Client: How does a binder grip an exposed strand edge flanked by greasy side chains and acidic loops? My target is a lipoyl-binding domain-containing protein from a Planctomycetaceae bacterium.

Target: MDATSCLELVTPDFGLANELLVVTAWLAKSGDSVTHGEPLVEITANDVTIGVSAPASGTLRQLCVEEDTVVTAGDVLAQIDLEET

Starting 80-residue minibinder: GKESFTEKFREVFREMISKARELMKEYGYISASINLIFTDPNKNDIQLRVRLRNSKGKTMTFTARLSLDDGVIEVKIEEQ

The predicted pose of the binder on its target:
Amino acid sequence: MDATSCLELVTPDFGLANELLVVTAWLAKSGDSVTHGEPLVEITANDVTIGVSAPASGTLRQLCVEEDTVVTAGDVLAQIDLEET
Amino acid sequence: GKESFTEKFREVFREMISKARELMKEYGYISASINLIFTDPNKNDIQLRVRLRNSKGKTMTFTARLSLDDGVIEVKIEEQ
């Protein structure tokens, strides 16, 4: 269904049971236009940086987690207002 | 559906991390970044792009594609 909606970008379950996940960088700001596939946030797990990209084009409504915050699977990272069709 | 896709995603992601760490050790890459690219939020279709970088700035990229349609999970890895 392609109705007007707000997509929540949540922390994926990476399966890294013994590793802390920390949001280490936001690559976009509230209010930015974002494009599908555009990297939005970097989450660091020890020696690996994980970039989570925009799952759809839209407008970045809000960043829900500050940099240097520990996150777990299911935590909301950001809200994206989806473009209607 | 989504729970099955989530379990397969975890397996593939863990495999990609393990491969990235192996390549860093064997070939002198000093960092790894993994980008999750969601093909369609209404479909269980995800692309993982791994980018490794060495101390000279040279990069290697490989992509795993994970999709779930009609109960079939397909994984394909391509080097760039």

Consultant: The binder's first strand pairs with target T49, G51 and S53, while its first helix covers target F14, V48 and I50 and offers arginines to the acids. All structures and binding outcomes here are computed, not measured. Each variant alters the parent sequence, the best binder so far.

Client: Binder I37 grazes target G37 and S53. Is the effect of I to N at position 37 positive, negative or null?

Consultant: Null, as predicted, so the parent stays. N37 hydrogen-bonds to target S53, perhaps only replacing a bond to water.

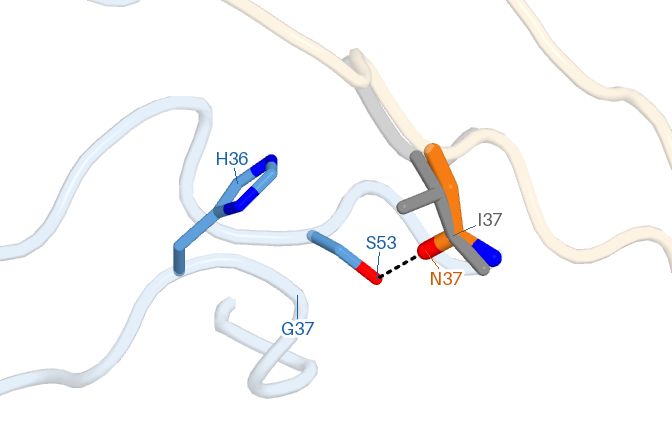
I to N at position 37 near target H36, G37 and S53, with the old side chain gray, the new orange and the target blue. Here and below, any dashes link polar atoms that lie close in one sampled model; the text counts only contacts that most of the models share.

Client: Binder S33 brushes target T49; I34 touches V48 and pairs with T49 and G51. Should S to E at position 33 with I to Q at 34 be avoided?

Consultant: Yes, predicted binding drops, with no reliable pose. Burying polar glutamine may be costly, but neither swap is isolated.

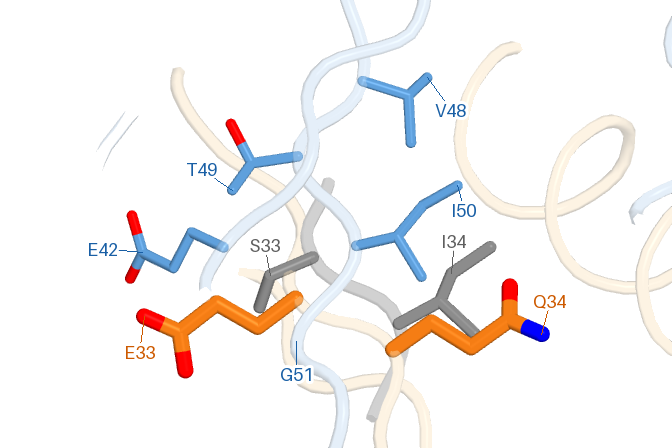
S to E at position 33 and I to Q at 34, near target V48 through G51.

Client: Binder I17, on the helix, and I34 both contact target V48. Does I to E at position 17 with I to L at 34 strengthen binding?

Consultant: No, modelled binding weakens and the pose is uncertain. Glutamate may suit that greasy patch poorly.

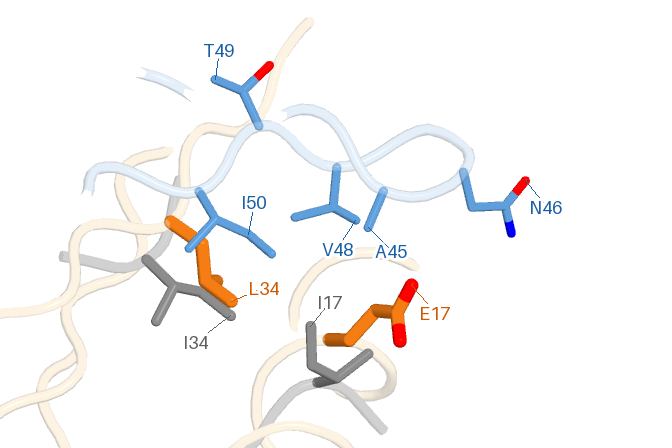
I to E at position 17 and I to L at 34, near target V48 and I50.

Client: Binder R10, on the helix, salt-bridges target D13 and touches G15. What is the effect of R to M at position 10 with I to V at 34, beside target V48?

Consultant: Predicted affinity holds, and the parent stays. M10 still touches D13 and V34 keeps the backbone pairing, suggesting the salt bridge is dispensable.

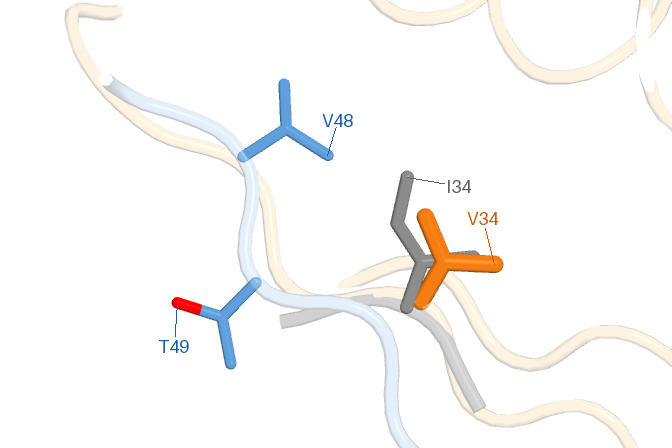
I to V at position 34, near target V48 and T49.

Client: Binder R21 bridges from the helix to target E19 and D47; F38, on the strand, meets P55. Should I avoid R to V at position 21 with F to L at 38?

Consultant: Yes, computed binding falls, without a trustworthy pose. Losing either the charge or the ring could be responsible.

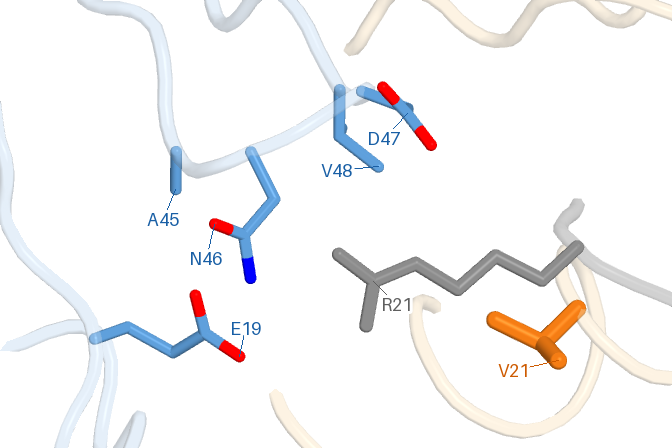
R to V at position 21, near target E19, D47 and V48.

Client: Binder L36, on the pairing strand, rests against target P12 and V52. Does L to I at position 36 strengthen binding?

Consultant: Yes, predicted binding strengthens, making this the parent sequence. I36 keeps the backbone bonds and now meets target F14 and I50. Its branching probably suits both strand and patch.

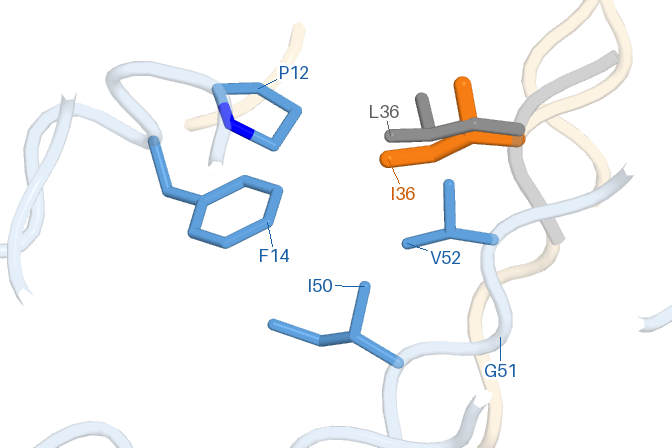
L to I at position 36, near target P12, F14, I50 and V52.

Client: Binder S33 skims target T49 and I34 contacts V48. How does S to T at position 33 with I to M at 34 affect affinity?

Consultant: Positively, in the model, and both carry forward. T33 still skims T49, while M34 reaches target F14 and I50. Methionine's reach or threonine's strand preference may help.

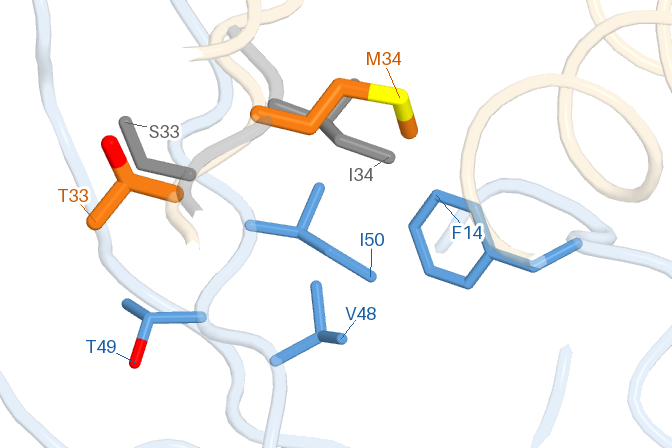
S to T at position 33 and I to M at 34, near target F14, T49 and I50.

Client: Binder F38 now lies against target S53 and P55. Should F to L at position 38 alone be avoided?

Consultant: Yes, predicted binding drops sharply, leaving no dependable pose. Leucine probably cannot replace the broad ring.

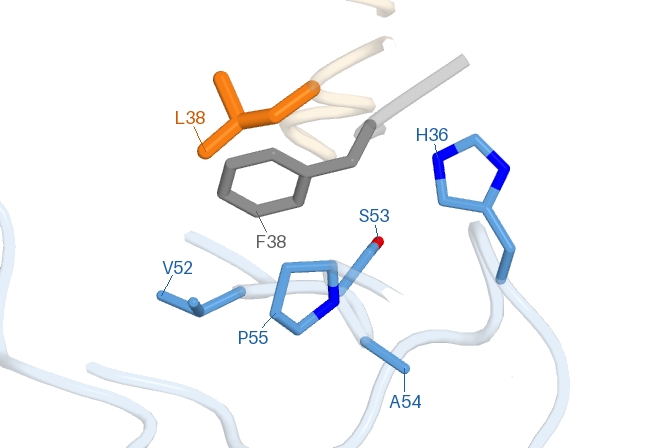
F to L at position 38, near target H36, S53 and P55.

Client: Binder I37 grazes target G37 and S53; binder V50, on the second strand, has no lasting target contact. Does I to N at position 37 with V to L at 50 strengthen binding?

Consultant: Yes, computed binding improves, and both are kept. N37 touches lightly, L50 stays off the target, and binder N35 gains a hydrogen bond to target S53. Since N37 was neutral earlier, L50 may help through the fold.

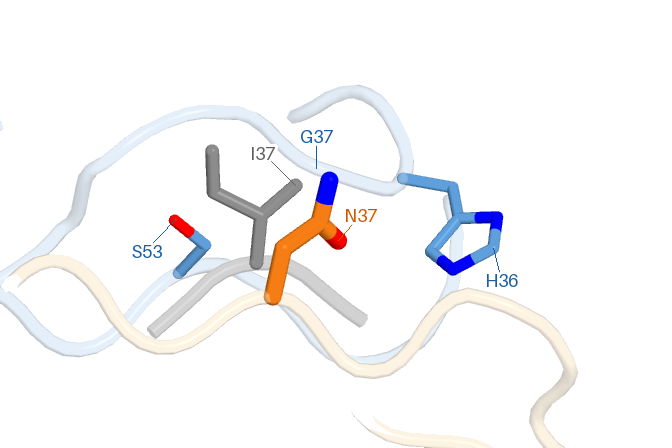
I to N at position 37, near target H36, G37 and S53.

Client: Binder S4 sits in a loop off the interface; R10 salt-bridges target D13. What is the effect of S to T at position 4 with R to A at 10?

Consultant: Positive, by prediction, so both join the parent sequence. A10 still touches D13, while binder I17 gains target L16 and F38 gains L9. The binder may settle closer, though neither swap earns sole credit.

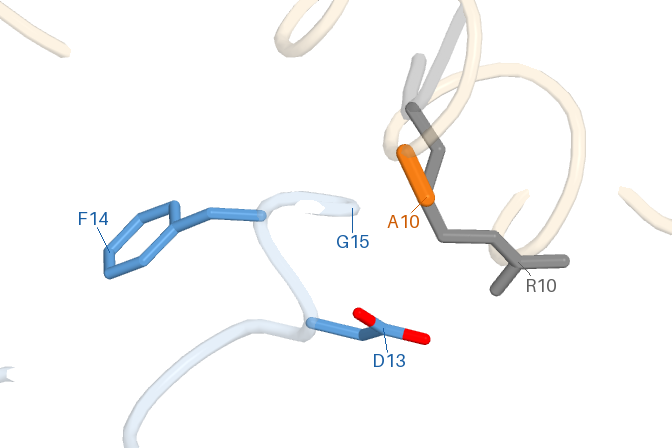
R to A at position 10, near target D13, F14 and G15.

Client: Binder F38 now covers target L9, V52 and P55. Should F to L at position 38 be avoided in this parent?

Consultant: Yes, expected binding drops. L38 retains P55 and its backbone bond to target H36, but seems too small to reach L9 and V52.

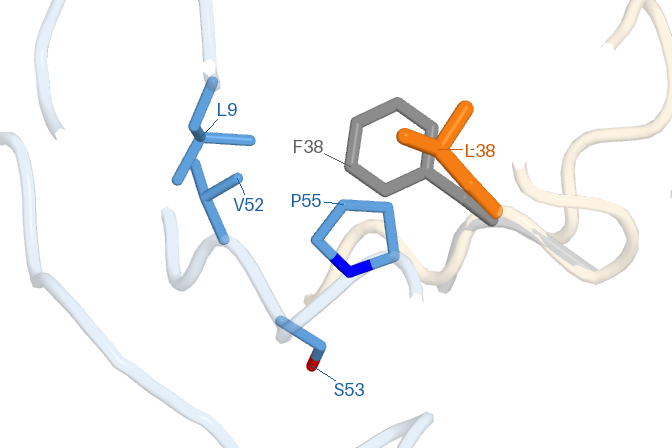
F to L at position 38, near target L9, V52 and P55.

Client: Does F to D at position 38, on that same patch, with R to E at 65, a third-strand residue off the interface, strengthen binding?

Consultant: No, predicted binding gets much weaker. D38 keeps only the backbone bond to target H36. Charge likely suits this hydrophobic patch badly, though E65 may contribute.

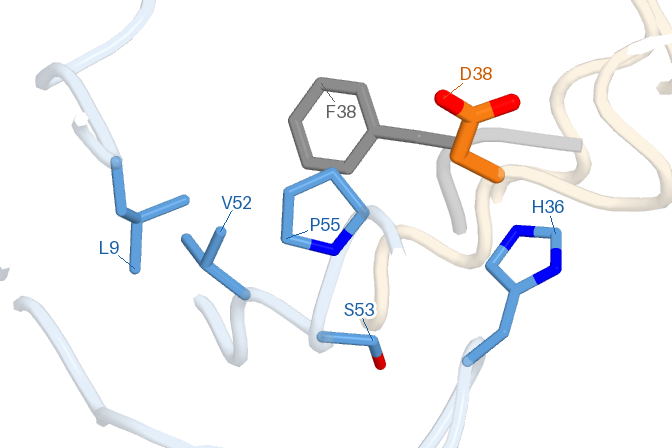
F to D at position 38, near target L9, H36, V52 and P55.

Client: Binder A32 pairs with the backbone of target T49. Is A to V at position 32 positive, negative or null?

Consultant: Negative for modelled affinity. V32 gains target V48 while binder R21 loses it, suggesting crowding.

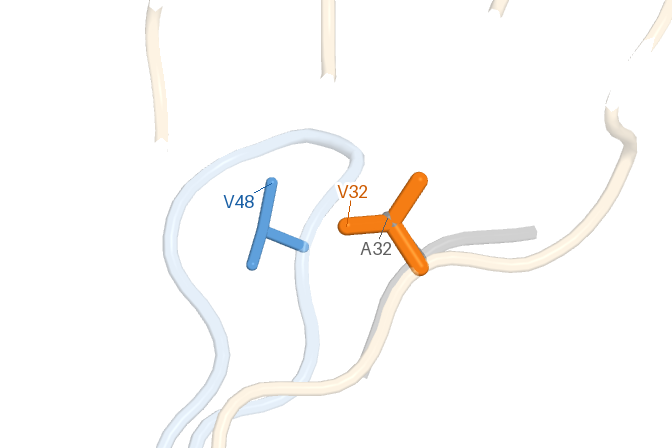
A to V at position 32, near target V48.

Client: Should I avoid A to V at position 32, opposite target T49, combined with V to E at 72, a fourth-strand residue without target contact?

Consultant: Yes, predicted binding falls steeply. V32 again takes target V48 from R21, and binder F38 loses L9 and V52. E72 may disturb the fold.

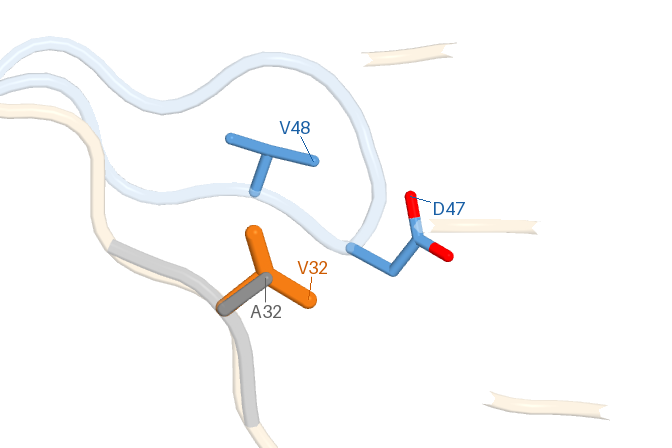
A to V at position 32, near target D47 and V48.

Client: Binder M24, on the helix, leans on target D47; F38 covers L9, V52 and P55. Does M to I at position 24 with F to M at 38 strengthen binding?

Consultant: No, computed binding is far weaker. I24 scarcely reaches D47, and M38 loses L9 and V52. Both probably thin the packing.

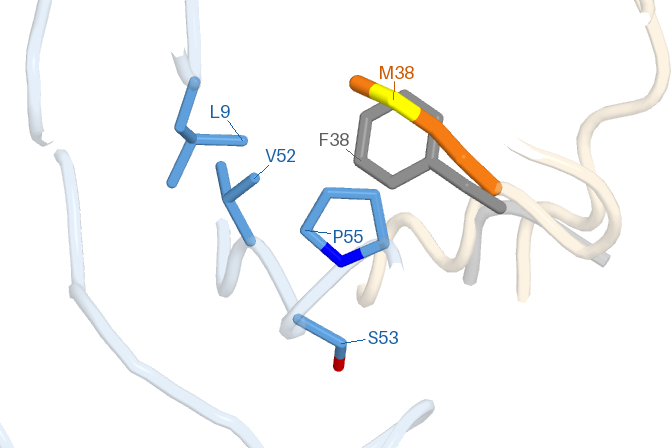
F to M at position 38, near target L9, V52 and P55.

Client: Binder F13, on the helix, contacts target F14 and I50. What is the effect of F to L at position 13 with F to R at 38, over target L9, V52 and P55?

Consultant: Strongly negative for predicted affinity, with no convincing pose. Removing both rings plausibly undermines both hydrophobic patches.

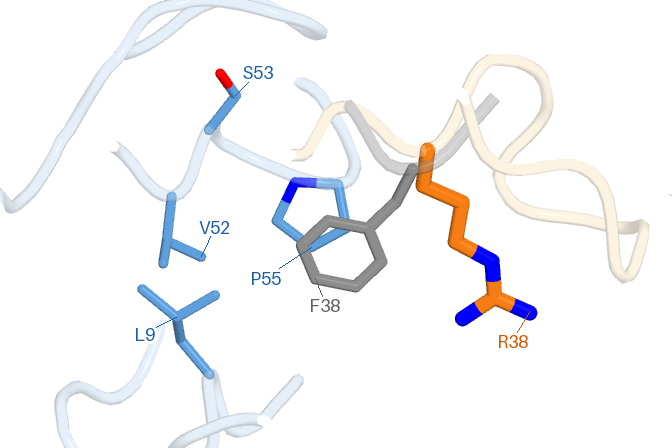
F to R at position 38, near target L9, V52 and P55.

Client: Binder F13 meets target F14 and I50; I17 meets L16 and V48. Should F to M at position 13 with I to P at 17 be avoided?

Consultant: Yes, expected binding drops greatly, and the pose is unresolved. Proline probably disrupts the helix, though the lost ring may matter too.

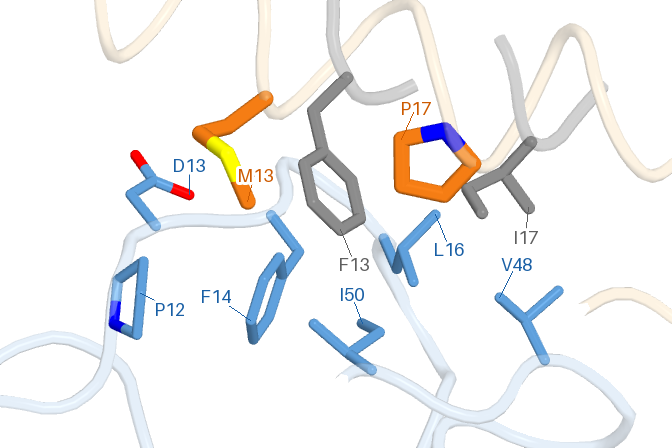
F to M at position 13 and I to P at 17, near target F14, L16, V48 and I50.

Client: Which design comes out best?

Consultant: The one carrying T4, A10, T33, M34, I36, N37 and L50. It has a confidently modelled interface and is predicted to bind far better than the start.

Its sequence: GKETFTEKFAEVFREMISKARELMKEYGYISATMNINFTDPNKNDIQLRLRLRNSKGKTMTFTARLSLDDGVIEVKIEEQ

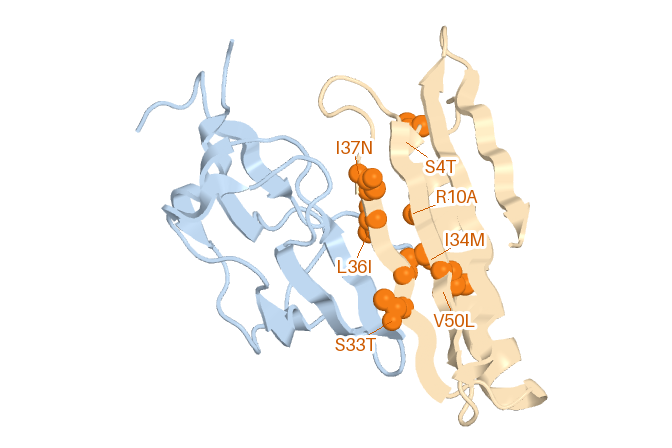
The final complex, with the target pale blue, the binder pale orange and side chains differing from the start as orange spheres.

Client: What does this target want from a binder?

Consultant: The predictions favor a strand whose positions 32, 34 and 36 pair with target T49, G51 and S53. They prefer small alanine at 32, isoleucine at 36 against target F14 and I50, and phenylalanine at 38 over target L9, V52 and P55.

On the helix, the favored design keeps hydrophobic F13 and I17, plus R21 against target E19 and D47, although those positions change only in paired swaps. Position 10 needs no salt bridge. The predictions discourage replacing the ring at 38 or enlarging 32 and, less certainly, placing charge on the greasy patches or proline in the helix.